User: What surface does my 88-residue minibinder cover on its target, a GAF domain-containing protein from an uncultured Roseobacter species?

Target: MTYEPQPVSDRDPIPALQQIREALDCTAVFLSHAGQAQHVVAAEVGLDRLGAQPLKSLSEDSLPGAVRAMNYPMVIDNVHAHPAVADRALCLRQGICGYLGVPVMCAGTGACCGTLSAVTGRPRHWSMQDTGLLLACAARFGRSGSLAWSGLPQGRTRS

Starting binder: SFSWFFLKFFKNKKYGKEFIKYHLKIYRSYLKQTSNEDIRKIIKELIKKLKKLRRALNKGASEDKIREHVEEFAEEFKDLLELLAAEQ

In silico complex, binder last:
Amino acid sequence: MTYEPQPVSDRDPIPALQQIREALDCTAVFLSHAGQAQHVVAAEVGLDRLGAQPLKSLSEDSLPGAVRAMNYPMVIDNVHAHPAVADRALCLRQGICGYLGVPVMCAGTGACCGTLSAVTGRPRHWSMQDTGLLLACAARFGRSGSLAWSGLPQGRTRS
Amino acid sequence: SFSWFFLKFFKNKKYGKEFIKYHLKIYRSYLKQTSNEDIRKIIKELIKKLKKLRRALNKGASEDKIREHVEEFAEEFKDLLELLAAEQ
């Protein structure tokens, strides 16, 4: 399936998130960024299908927080079987089992301004194509139109 | 940074070894999924670097030596991410 980029300059990421969820055939997709004291979920589709409370904030020790802090994707078929992340309780409270997360890099700064995450409620084998798709989508969110959701100052964009 | 995060977790050798084991499994799986020789070359280098890091952990290498190995892995990994994204 050919993925058509969604314009993030609409200031509404929901249509792009829904398209990603359908393309990956996963339970939920969400964007998040660092706030003052915690990692904030800026937009999501599908989290209600995990039977969880609305996910508005996460600790910096959460999976999206870890992706942002290390600036490195996390590809986890089953969080219960991953020794370095099994103790990140927030994912367990939200019914998350499969997790694929990638950093969103702000253009001009080169800094990670957020995380794009895809999740399932049961174990999921994430293919190389799944990872590539999510990386490509994250790159589009990182272009100038996504700064409104990230909380980063707009005066820091440079080429 | 990747190095900061990695060293935070790799001071506990159990987590460092399990991280390596998990990623070797992922990269070996990726080799089965692609015939793109540029991607395969990078994945083989990543596997080699992970094995090198594993040996350093097993020998009790210094934190500076571990950081060096982690940084080498991270640089090669950026190349893989670029190729994976470009295939979309």

Model: It covers a largely hydrophobic patch around the target's Met70, Tyr72, Val75, Met128 and Leu135, with Asp77, His82 and Pro83 on an adjoining loop. Binder helices 1, 2 and 4 supply most contacts. All structures and effects on binding here are computed, not measured.

User: Where does S29R land relative to the starting design?

Model: Above it in the predictions, so it becomes the running best. On binder helix 2, Ser29 only grazes the target's His125. The longer, positive arginine rests against that histidine, forms a salt bridge with Asp77 and hydrogen-bonds to the Trp126 backbone, which probably explains the gain.

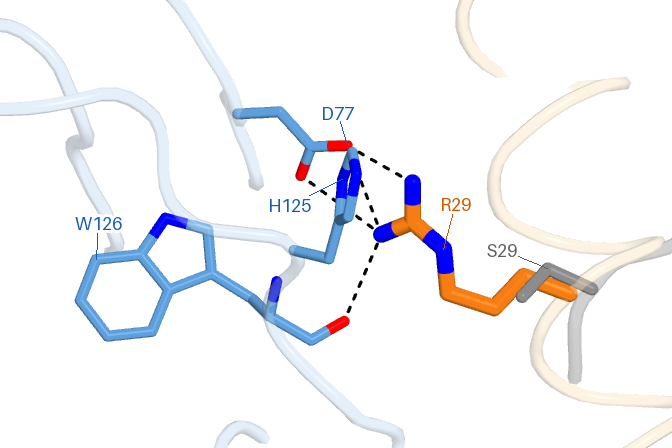
S29R beside target Asp77, His125 and Trp126, with the old side chain gray, the new one orange and target residues blue. Each close-up shows one of several predicted models, with close polar atoms joined by dashes; the text counts only contacts that most of the models share.

User: Does the binder attach better after F19Y?

Model: No, it is predicted to attach about as before, so Phe19 stays. This helix 2 residue has no consistent contact, whereas tyrosine reaches the target's His82. Other contacts with target Tyr72 are both gained and lost, perhaps leaving no net benefit.

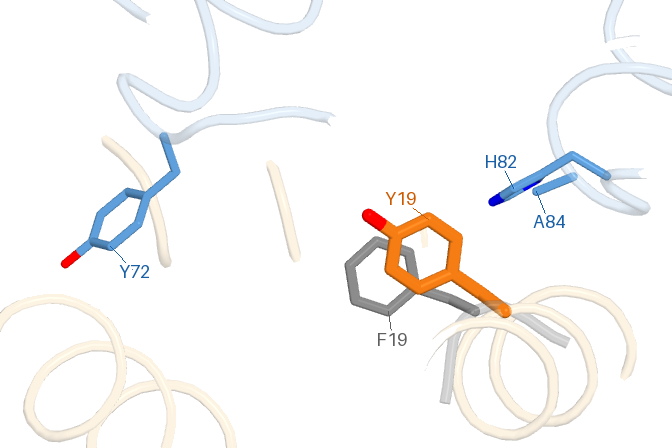
F19Y with target Tyr72, His82 and Ala84.

User: Is I39Y a help, a hindrance or neither?

Model: A predicted hindrance, and it is dropped. On helix 3, tyrosine presses against the target's Met128, which isoleucine only brushes. Binder Leu84 gains a contact, but His23 and Ala85 lose theirs with target Tyr72 and Leu135, so the bulky ring may disturb the wider fit.

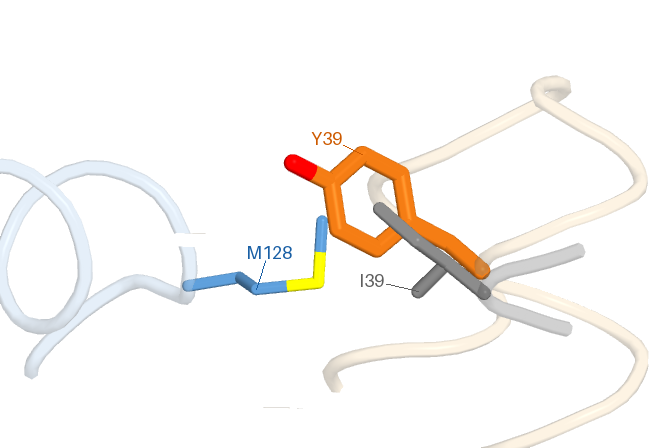
I39Y beside target Met128.

User: Does R29E/Y30F/A85S/E87L strengthen, weaken or preserve binding?

Model: It greatly weakens predicted binding, leaving no reliable placement on the target. Glutamate at 29 would face the target's like-charged Asp77, and phenylalanine at 30 lacks the hydroxyl that bonds to target Thr131. On helix 4, Ala85 lay against target Leu135 and Ala136, while Glu87 hardly reached Met128. No single mutation can be blamed.

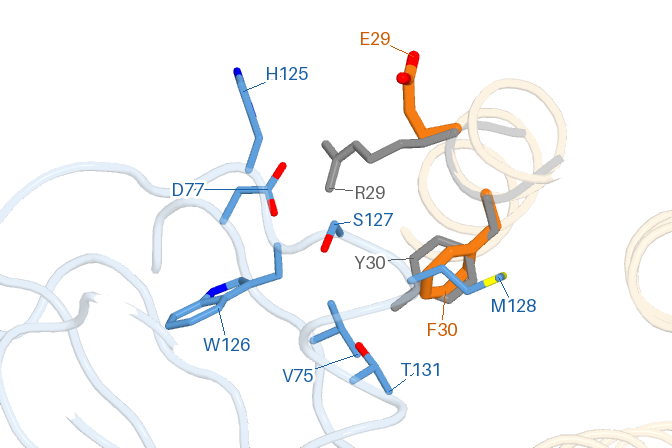
R29E/Y30F overlaid on the earlier pose, near target Asp77, His125, Met128 and Thr131.

User: Is the Y30V variant a better binder than the running best?

Model: No, it is predicted to be far poorer, with no convincing bound arrangement. Tyr30 on helix 2 covers the target's Ser127 and Met128 and hydrogen-bonds to Thr131. Valine cannot make that bond and is probably too short to fill the space.

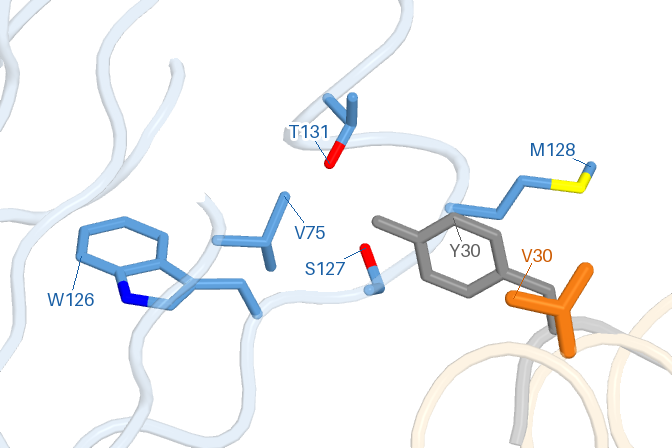
Y30V overlaid on the earlier pose, near target Ser127, Met128 and Thr131.

User: Does F19W/T34W/L84T/Q88D gain affinity?

Model: No, computed affinity falls sharply, and the binder's position becomes uncertain. Its Thr34 and Leu84 both touched target Met128, and Gln88 lay along the same target helix. Crowding at 34, lost hydrophobic surface at 84 or charge at 88 could contribute, but none is separated from the larger ring at 19.

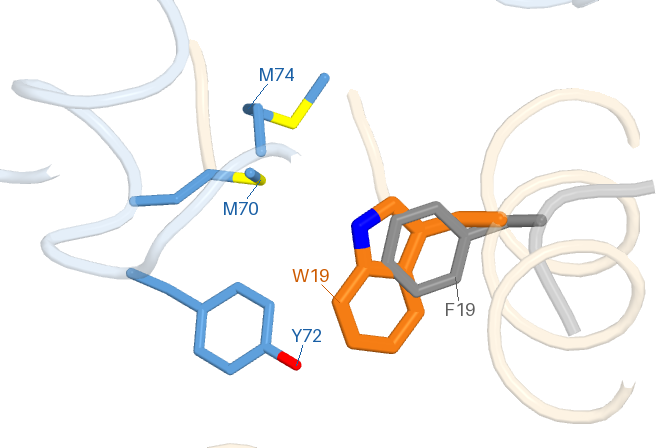
F19W with target Met70, Tyr72 and Met74.

User: Where does T34S land relative to the running best?

Model: Below it, as modelled. In the loop after helix 2, serine still touches the target's Met128, but binder His23, Tyr27 and Phe73 lose contact with target Tyr72, while Ala74 gains a backbone bond there. Threonine's methyl group may help seat the loop, though the local contacts don't show why.

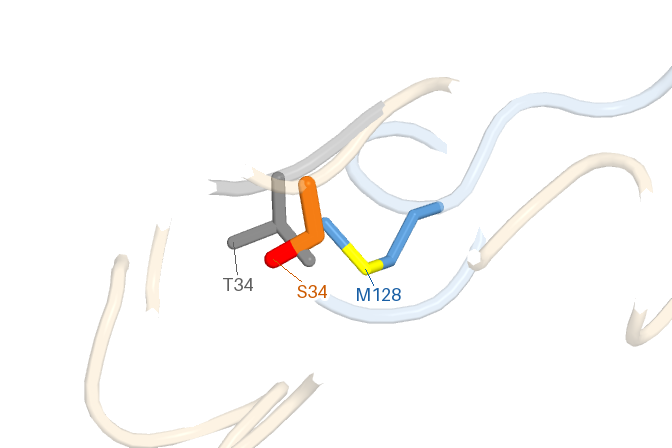
T34S beside target Met128.

User: Does the binder attach better after E18R?

Model: Yes, it is expected to, and Arg18 joins Arg29 in the running best. Glu18 on helix 2 had no stable contact in the previous best, while arginine lies against the target's Pro83. Its long side chain plausibly offers the proline ring more surface; no salt bridge appears.

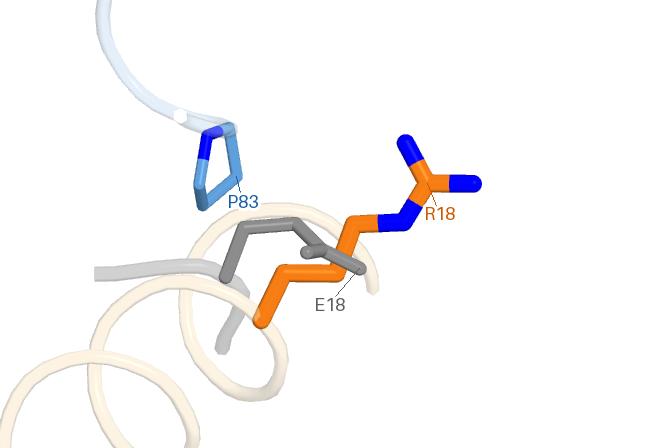
E18R beside target Pro83.

User: What is your verdict on S1G/Y22L/L81S/Q88N?

Model: A large predicted hindrance, with no trustworthy pose. Binder Tyr22 touched target Ile76, His82 and Pro83 and bonded to the Asp77 backbone, while binder Leu81 covered target Pro73 and Leu135. Shrinking both may remove too much packing, although the mutations at the chain ends could also matter.

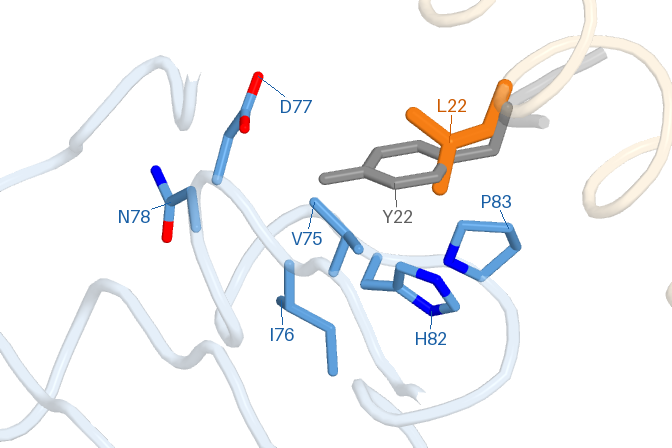
Y22L overlaid on the earlier pose, near target Ile76, Asp77, His82 and Pro83.

User: What is your best estimate for Y15I/F19H/Y22L/I26E?

Model: Much weaker binding, by this estimate. Along helix 2, position 15 loses the target's Asp87, His19 keeps contact with target His82, and Leu22 scarcely reaches it. Position 26 trades hydrophobic packing on target Val75 for contacts with His125 and Met128. Binder Arg29 and Tyr30 also lose hydrogen bonds, suggesting that the helix sits less well.

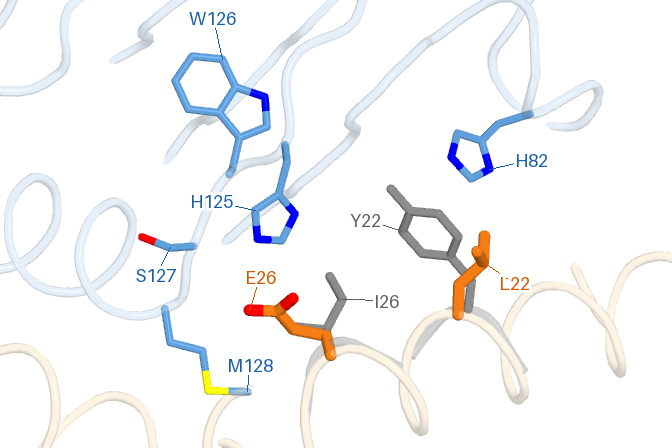
Y22L/I26E near target His82, His125 and Met128, with the old binder overlaid on the new pose.

User: Is the Q88N variant a better binder than the running best?

Model: No, they are predicted to be on par, so Gln88 stays. At the binder's tip, asparagine keeps the target's Gly132 and Leu133, loses Ala136 and adds a backbone hydrogen bond with Arg140. Either amide seems acceptable.

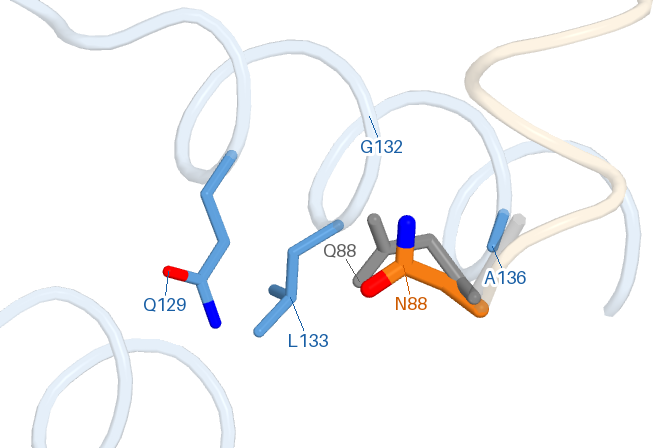
Q88N with target Gln129, Gly132, Leu133 and Ala136.

User: Is Y22S a gain-of-affinity mutation?

Model: No, it reduces predicted affinity. Serine only skims the target's His82 and gives up Ile76, Pro83 and the bond to the Asp77 backbone. It is probably too small to cover this loop.

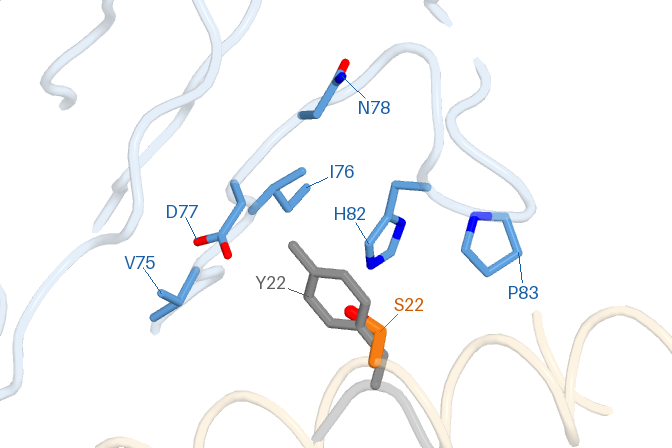
Y22S with target Ile76, Asp77, His82 and Pro83.

User: Where does F6A/F19Y/Y22L/Y30F land?

Model: Far below the running best in the predictions, and the binder shifts. Its Leu22 has no lasting contact, Tyr19 moves to target Met74, and Ala6 on helix 1 just brushes target Met70. Phe30 touches the target's Met128 and Thr131 without the hydrogen bond. Loosening both 22 and 30 might permit the slide, but their effects aren't isolated.

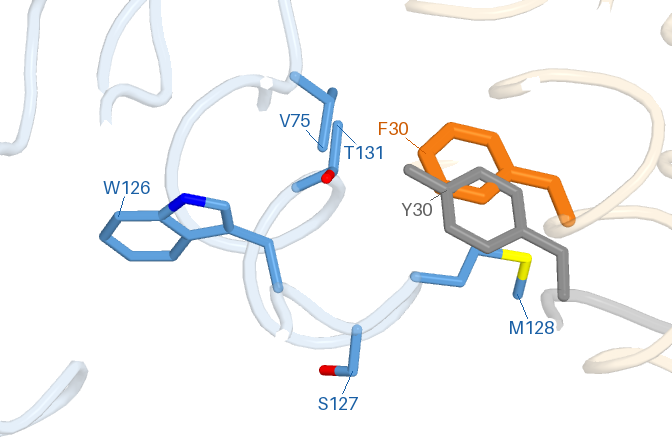
Y30F with target Ser127, Met128 and Thr131.

User: Does the binder attach better after F19Y/Y22L/Y30W/A74F?

Model: Yes, modelled binding improves, and all four mutations are kept. Trp30 spans the target's Val75, Ser127 and Met128, hydrogen-bonding to the Trp126 backbone instead of Thr131. On helix 4, Phe74 meets target Tyr72, where alanine had no consistent partner. Tyr19 and Leu22 both touch target His82, which gains a hydrogen bond from binder His23.

The added aromatic surface may outweigh the contacts lost at binder positions 2, 22 and 33, but the credit belongs to the set. Y22L also appears in three much poorer variants, so a combination's result says little about each member.

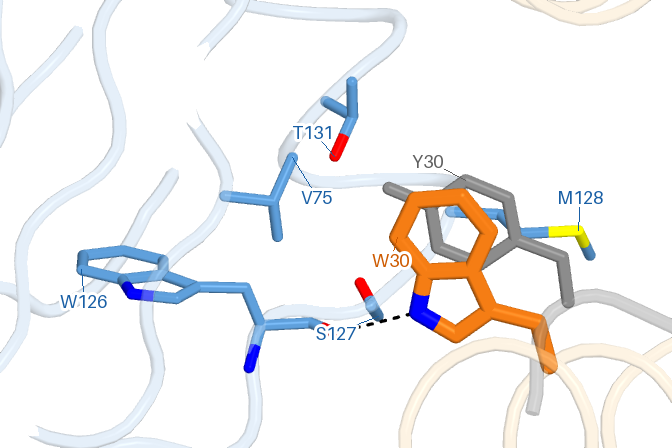
Y30W with target Val75, Trp126, Ser127, Met128 and Thr131.

User: Does I43R help, hinder or do neither?

Model: It hinders predicted binding severely and is dropped. Ile43 on helix 3 lightly touches the target's Met128; arginine holds no contact, and the binder docks differently. That small lost contact hardly explains the drop, so the charge may disrupt the binder's own packing.

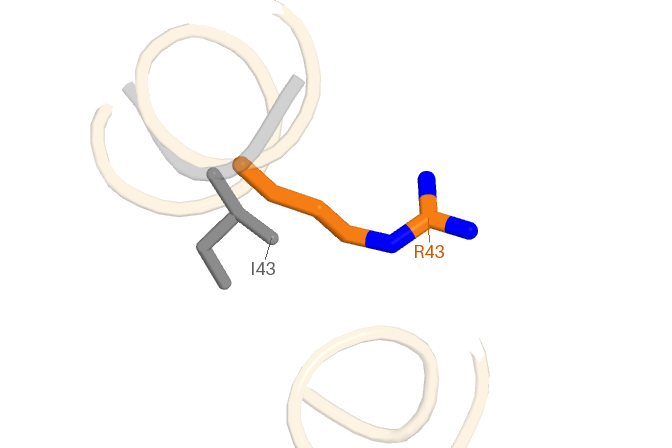
I43R, with the old binder overlaid on the new pose.

User: Which design is best overall?

Model: The one carrying E18R/F19Y/Y22L/S29R/Y30W/A74F. It is predicted to bind far better than the start, with a confidently modelled interface.

Final binder: SFSWFFLKFFKNKKYGKRYIKLHLKIYRRWLKQTSNEDIRKIIKELIKKLKKLRRALNKGASEDKIREHVEEFFEEFKDLLELLAAEQ

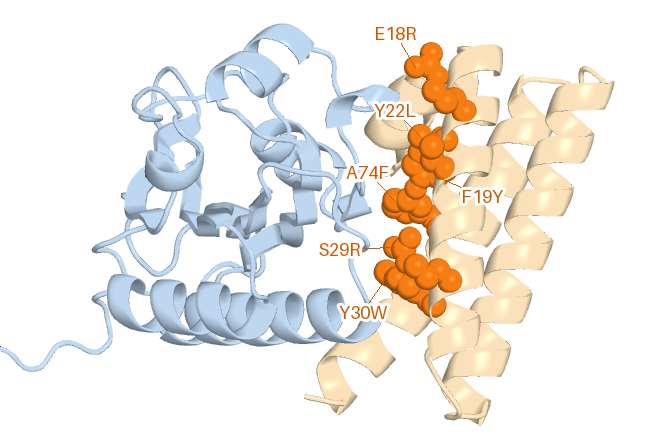
The final complex, with the target pale blue, the binder pale orange and side chains that differ from the start as orange spheres.

User: What does this target want from a binder?

Model: The predictions favor arginine at binder position 29, facing target Asp77, and at 18, against target Pro83. Position 30 suits a large aromatic that can donate a hydrogen bond. Tryptophan there is favored together with Tyr19 and Leu22 at the target's His82, and Phe74 on its Tyr72. The binder's Ile26, Thr34, Leu81 and Leu84 supply packing across target Val75, Met128, Pro73 and Leu135, while helix 1 aromatics cover target Met70.

The predictions disfavor serine at 22 or 34, valine at 30, tyrosine at 39 and arginine at 43. Acidic residues at 26 or 29 and small polar ones at 81 or 84 also look risky, though that evidence comes only from combined mutations.